Target, a DUF5615 domain-containing protein from the Bacteroidota/Chlorobiota group: MRVLVDAHLPKRLSEFLSTHEIESKHTLELPKKNATPDSEIIQTADQEERIVISKDRDFLDNYILDGSPEKLLIVSTGNINNQNLIRLFKNNLETLKSLFEENSVIEINEEEIRVHY

Starting antibody Fv: VH: EVQLQESGPSLVKPSQTLSLTCSVTGDSNTKAIWSWIRKFPGNKLEYMGYIKYKGKANYHPSLKSRISITRDTSKNQYYLQLNSVTTEDTATYYCARGIILYWGQGTSVTVSS VL: DIVLTQSPATLSVTPGDSVSLSCRASQSVGEYLHWYQQKSHESPRLLIKYASERMSGIPSRFSGSGSGTDFTLSINSVETEDFGMYFCQQVSSPPLTFGGGTKLEIK

The two are predicted to dock like this:
Amino acid sequence: MRVLVDAHLPKRLSEFLSTHEIESKHTLELPKKNATPDSEIIQTADQEERIVISKDRDFLDNYILDGSPEKLLIVSTGNINNQNLIRLFKNNLETLKSLFEENSVIEINEEEIRVHY
Amino acid sequence: EVQLQESGPSLVKPSQTLSLTCSVTGDSNTKAIWSWIRKFPGNKLEYMGYIKYKGKANYHPSLKSRISITRDTSKNQYYLQLNSVTTEDTATYYCARGIILYWGQGTSVTVSS
Amino acid sequence: DIVLTQSPATLSVTPGDSVSLSCRASQSVGEYLHWYQQKSHESPRLLIKYASERMSGIPSRFSGSGSGTDFTLSINSVETEDFGMYFCQQVSSPPLTFGGGTKLEIK
């Protein structure tokens, strides 16, 4: 499982995932950092076979139209501190890995994991 | 402007296979999702399934045993095949870009002996 | 399957009236509901995505609201080109399902 964490999520999440044997990149590691456009994020993620992790519904809009990014995790937690965000991922990481074997678009928040596509 | 046009037979006999073609013209994106939807008499809509640009298709569970969605990207054509049709498959069939942005014009299919 | 129930089945109005069309889901779909318009002899057209986000080119007299199980499409001051069928669709979970439609017709 390989991921690209969007700039609206903390780099600490990307670092947590790396310590749990998930190859993780954050948009701050890209040449344009926080200025990286969504289209370039999608292109990079699909070329490197990474799941895009983002709070931004614009990635879902692009998936509905074009089928990209190939794999998308939507984080719909609203305001959440880094500790609770990391706990959410820690508690659900194995479920997310399993779901992405069969599915392309998944949403996570503090109440549920929802499979969209 | 992207345009979608469905084509195929307007009359099919029970137990035969319904075969429809979606032809895409204009600025088409070969990396899109393409959907099939049908509208029954009485205005009931059913989402039948879609195909991704890499060729993977997903189907409505009730149709999975008899539906096939395929493509020919060199012709910008997308195909629906529905096996073993009955009179209950009488509907207007639409193709669409995405899940769901642009609908085609629709083609009316009657299943009757 | 998530069942969407649209009401009323038919709504007869005079141009200039304001109307509300209802869509109710059998279980929560969050905000993952779309609204379509289908005029006579035309293909369906997406009006509102994600319950409330109006598509580009759709007149501002159309608005959507709701979340969870109860959704409303509102048309402020109906115009003659607005008559036709209106469908809701849930896009939360497969299989994707549509409501039965509301026909908006001239009184």

The site joins a helical stretch of the target, R57 to D66, to the following loop and the C-terminal residues H116 and Y117. It offers hydrophobic side chains, including L60, I64 and L65, among acidic ones such as D61, D66 and E70. Binder residues carry HC (heavy chain) or LC (light chain), and unprefixed residues are the target's. Numbering is sequential along each chain, not by an antibody scheme. All binding outcomes, like the structures behind them, are computed rather than measured. Each step is compared with the working design, the best so far.

Step 1 introduces HC K52S and LC G30E, and predicted affinity falls sharply. HC K52 forms a salt bridge with E70 and a hydrogen bond to S104, while LC G30 only grazes R114. The variant cannot be placed reliably on the target. Losing the lysine's charge and reach is a plausible cause, but the mutations are not tested separately. Both are discarded.

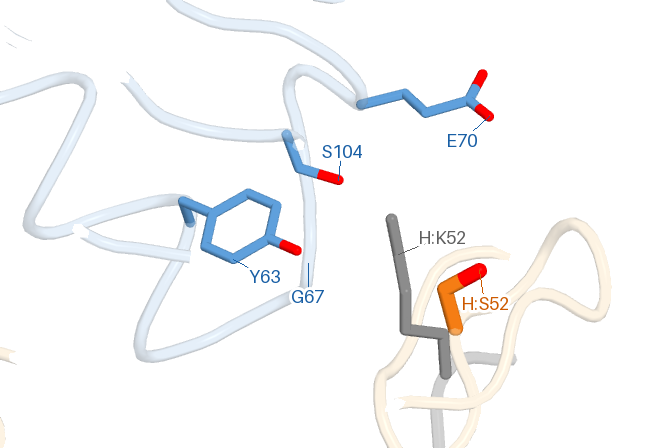
HC K52S near Y63, G67, E70 and S104, with the old side chain gray, the new one orange and target residues blue. Only one of the repeated predictions is pictured each time, with dashes for its possible hydrogen bonds; a bond that most other predictions lack is treated as absent in the text.

In step 2, the HC I33V and HC Y50V variant's modelled affinity decreases. HC I33 rests against Y63 and G67, whereas the shorter valine only skims I64 through G67. HC 50 loses its light contact with Y63 and Y117, and the E70 salt bridge passes from HC K52 to HC K54. The smaller side chains probably leave this region underfilled, and neither is kept.

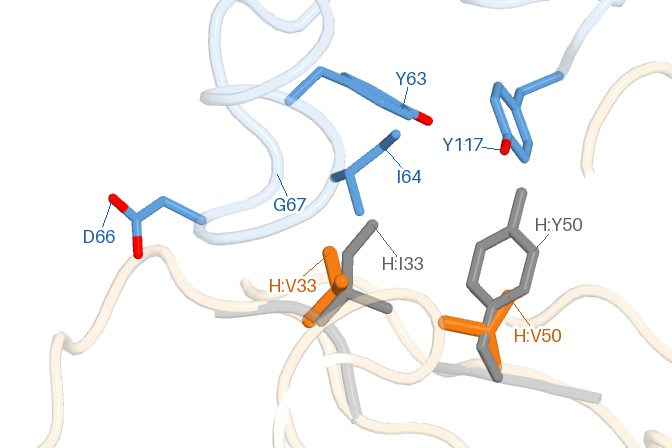
HC I33V and HC Y50V near Y63, G67 and Y117.

For step 3, with LC Y32S and LC S92Y, expected affinity declines steeply. LC Y32 lies against L60, E107 and H116 and hydrogen-bonds to E107. LC S92 bonds to R114 and, through its backbone, to H116. No dependable complex emerges, which could reflect the lost ring, the added bulk or both. The pair is dropped.

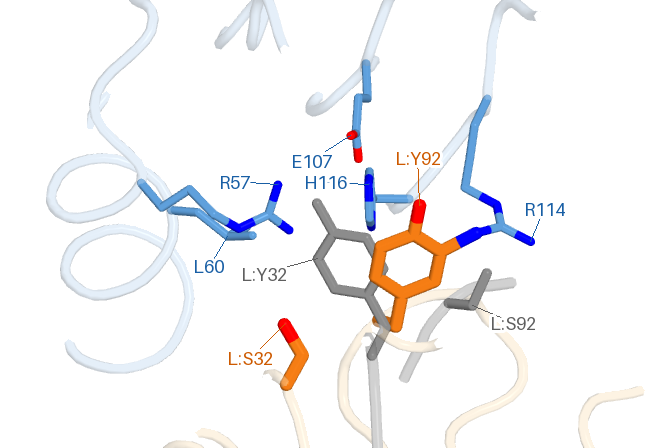
LC Y32S and LC S92Y near L60, E107, R114 and H116.

With LC Y50W in step 4, the binder is predicted to hold the target about as firmly. Like tyrosine, tryptophan covers R57, L60 and I64 and hydrogen-bonds to D61, so either polar aromatic seems to suit this helix. Elsewhere, HC N29 gains a bond to D66 and LC L96 leaves Y117. The tyrosine stays.

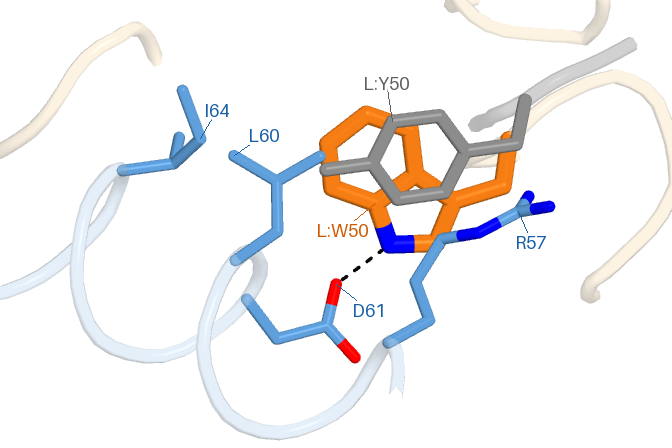
LC Y50W beside R57, L60, D61 and I64.

Step 5 modifies the binder through HC N29E, and computed affinity holds steady. The asparagine only brushes D66, and the glutamate makes no lasting contact, suggesting a peripheral position. The working design is unchanged.

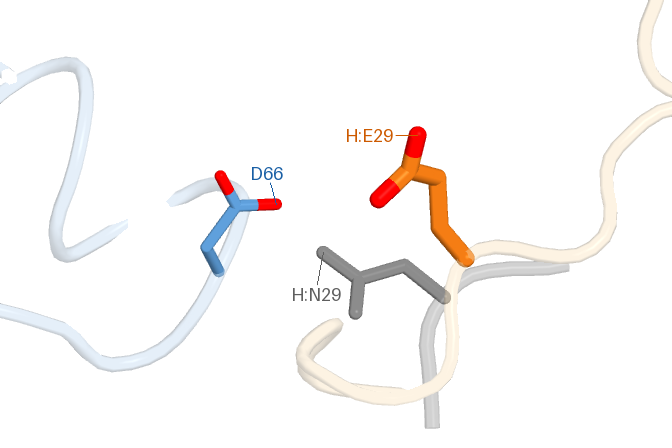
HC N29E near D66.

In step 6, the LC E31M and LC Y32T variant's predicted affinity drops greatly. Methionine cannot reproduce the LC E31 salt bridge with R57, and threonine lacks the ring that spans L60 and H116. The binding geometry becomes too uncertain to read, and both mutations are set aside.

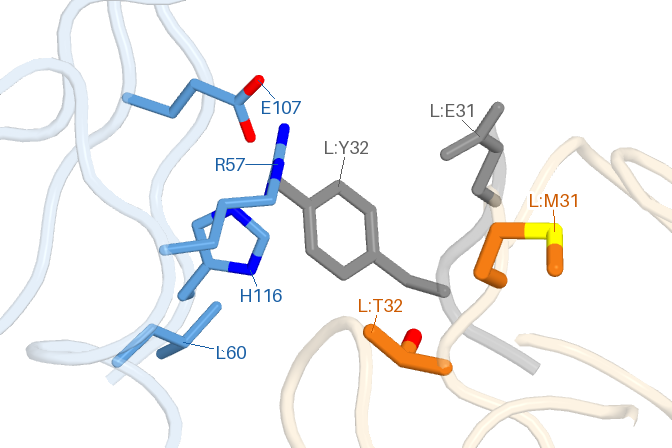
LC Y32T and LC E31M near R57, L60, E107 and H116.

For step 7, with HC A32T and HC N58K, modelled affinity improves. Threonine sits snugly against L65 and D66, which alanine hardly reaches. The long lysine donates a hydrogen bond to the E102 backbone, where asparagine had no regular partner. HC Y50 also bonds to Y63. These gains apparently outweigh the losses, which include the HC R97 salt bridge with D66, and a new approach of HC K56 to the like-charged K71. Both mutations enter the working design.

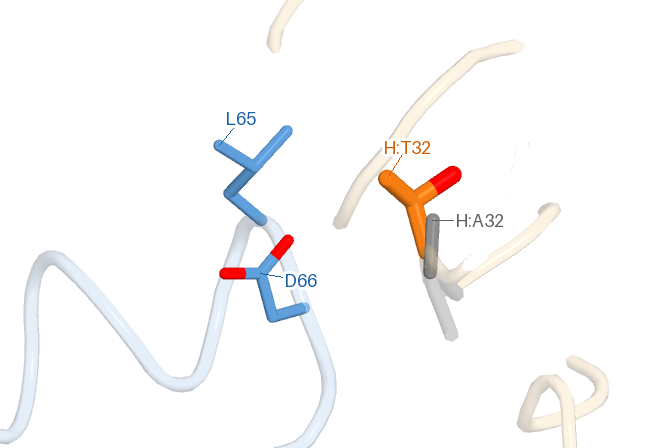
HC A32T beside L65 and D66.

With LC S28G and LC Y32W in step 8, the binder is expected to hold the target less firmly. LC 28 keeps its backbone bond to R114. Tryptophan retains L60, H116 and the E107 bond and reaches I74, but the bonds from HC Y50 to Y63 and LC Y50 to D61 disappear. The larger ring may displace its neighbors, or glycine may loosen the loop. Neither is retained.

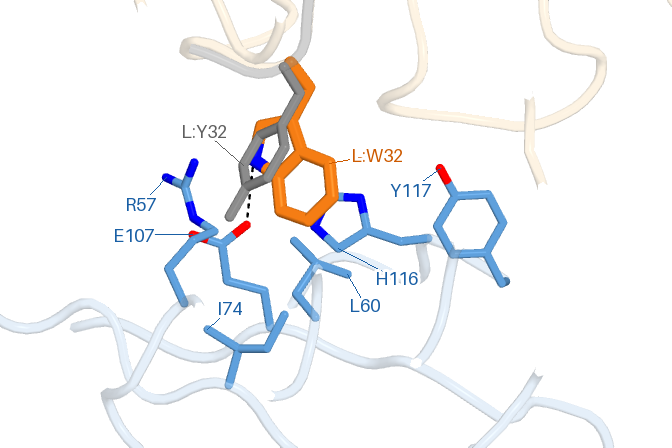
LC Y32W among L60, I74, E107 and H116.

Step 9 applies HC G98A and LC S92L, and predicted affinity rises. The alanine's methyl group settles against L65, which glycine scarcely meets. Leucine gives up R114 but keeps the backbone bond to H116 and adds side-chain contact there. The binder also shifts: HC T32 trades its L65 contact for a bond to the D66 backbone, HC Y50 exchanges Y63 for Y117, and HC K56 forms a salt bridge with E102. The benefit may come from added nonpolar contact or from the new seating. Both mutations are carried forward.

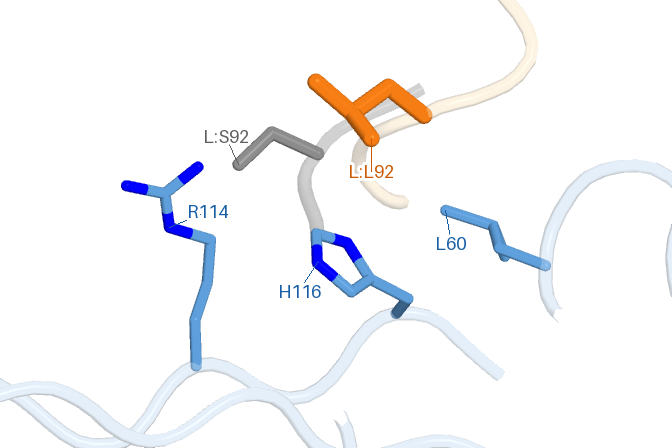
LC S92L near L60, R114 and H116.

In step 10, the LC V91F variant's computed affinity decreases markedly. Phenylalanine preserves the valine's contact with I64 and backbone bond to Y117. However, HC Y50 comes away from Y117, LC Y32 from D61 and LC H34 from L65. The ring is probably too large for this space and pushes the surrounding surfaces apart, so valine remains.

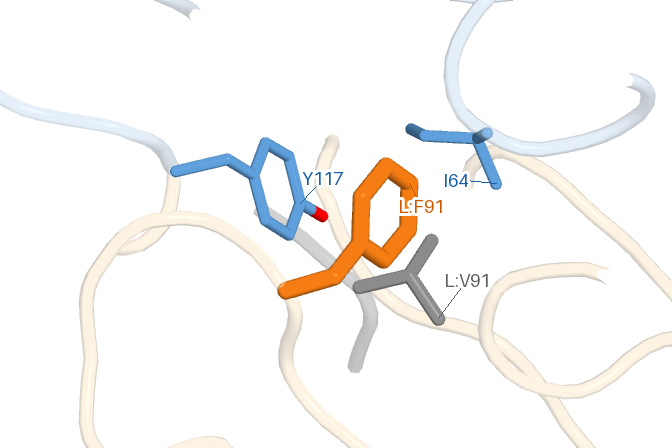
LC V91F with I64 and Y117.

For step 11, with LC S93V, expected affinity improves. Neither residue contacts the target consistently, so the contacts do not explain the gain. The branched valine might steady the loop between LC L92 and LC P94, which both meet H116. It joins the working design.

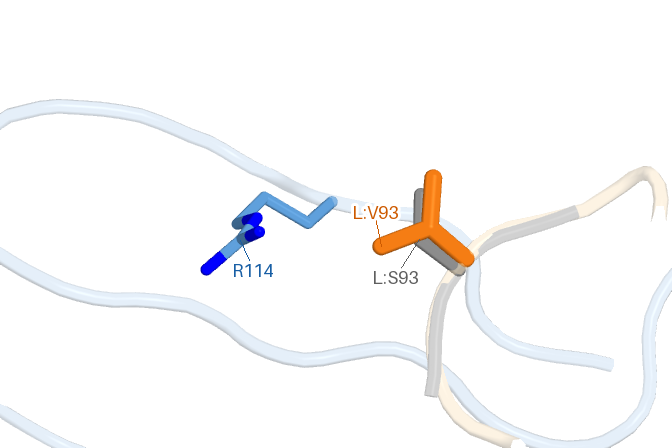
LC S93V near R114.

With LC Y50R in step 12, the binder is predicted to grip the target less firmly. At this stage the tyrosine lies across D61, I64 and L65 and bonds to the D61 backbone. Arginine instead contacts R57 and D61 and forms a salt bridge with D58. LC K49 gains a salt bridge with D61, while LC Y32 loses its bond there. The new ion pairs seem a poor exchange for aromatic cover of I64 and L65, and the mutation is dropped.

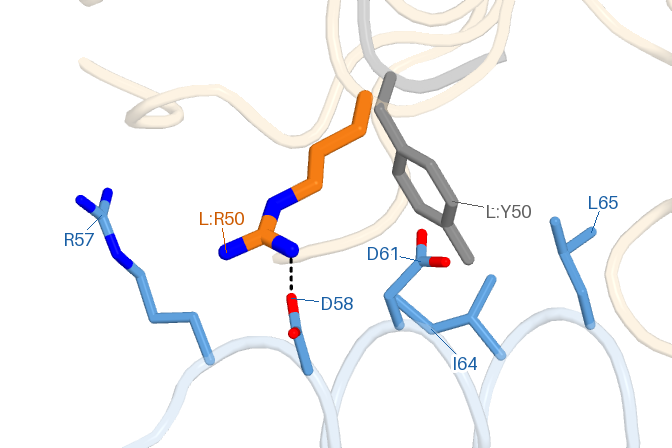
LC Y50R near R57, D58, D61, I64 and L65.

Step 13 brings in HC I100Y and LC Y32I, and modelled affinity falls heavily. HC I100 is only marginally in contact with L65, while LC Y32 now covers L60, D61 and I64 and hydrogen-bonds to D61. The variant yields no trustworthy arrangement. Isoleucine supplies neither ring nor hydroxyl, though crowding at HC 100 could also contribute. Neither mutation is kept.

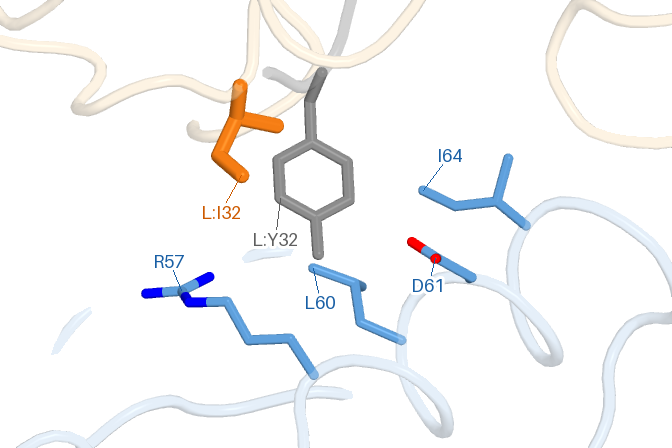
LC Y32I near R57, L60, D61 and I64.

In step 14, the HC I33Y and LC Y32L variant's predicted affinity decreases sharply. The new tyrosine keeps Y63 and G67 and adds a bond to the I64 backbone. Leucine, however, loses the D61 bond and only skims R57, L60 and H116. HC A98, LC H34 and LC L46 all withdraw from L65. Hydrophobicity alone seems insufficient at LC 32, although the bulkier HC 33 may share responsibility. Both are discarded.

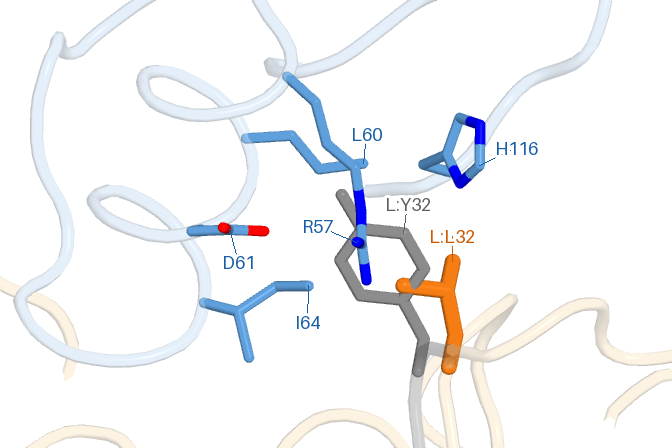
LC Y32L near R57, L60, D61, I64 and H116.

For step 15, with HC I99H and LC P94M, computed affinity declines. Histidine still touches I64 and Y117 but lacks the isoleucine's backbone-to-backbone bond with I64. Methionine replaces the proline's contact against H116 with a backbone bond and reaches Y117. Nearby contacts rearrange, separating HC I33 from Y63 and HC K56 from E102. The original pair probably seats these loops better, and it stays.

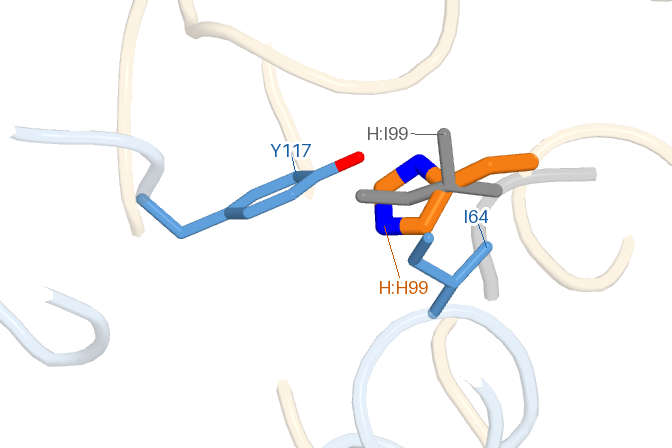
HC I99H with I64 and Y117.

The best design overall comes from step 11 and carries HC A32T, HC N58K, HC G98A, LC S92L and LC S93V. Its interface is modelled with confidence, and its predicted affinity is far above that of the start.

Final design: VH: EVQLQESGPSLVKPSQTLSLTCSVTGDSNTKTIWSWIRKFPGNKLEYMGYIKYKGKAKYHPSLKSRISITRDTSKNQYYLQLNSVTTEDTATYYCARAIILYWGQGTSVTVSS VL: DIVLTQSPATLSVTPGDSVSLSCRASQSVGEYLHWYQQKSHESPRLLIKYASERMSGIPSRFSGSGSGTDFTLSINSVETEDFGMYFCQQVLVPPLTFGGGTKLEIK

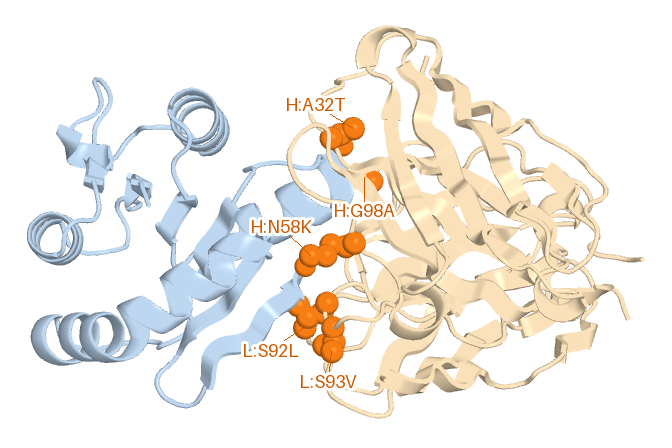
The final complex, with the target pale blue, the binder pale orange and side chains that differ from the start as orange spheres.

The predictions favor close, largely nonpolar cover of the target's L60, Y63, I64 and L65. Tyrosine at LC 32 supplies both a ring and a hydrogen bond to D61. Every replacement there fares worse, although each comes with a second mutation. LC 50 favors an aromatic, with tryptophan about equal to tyrosine where tested. Compact hydrophobic residues at HC 33, HC 98, HC 99 and LC 91 complete this center, and HC T32 bonds to the D66 backbone.

Around it, the models favor lysines at HC 52, HC 56 and HC 58 facing E70 and E102. H116 and Y117 are best met by backbone hydrogen bonds from LC 91 and LC 92 and by contact with LC L92, LC P94, LC L96 and HC Y50, with valine preferred at LC 93. The predictions argue against removing the LC 32 ring, placing phenylalanine at LC 91, shrinking HC 33 and HC 50 together, or trading the LC 50 aromatic for a charge.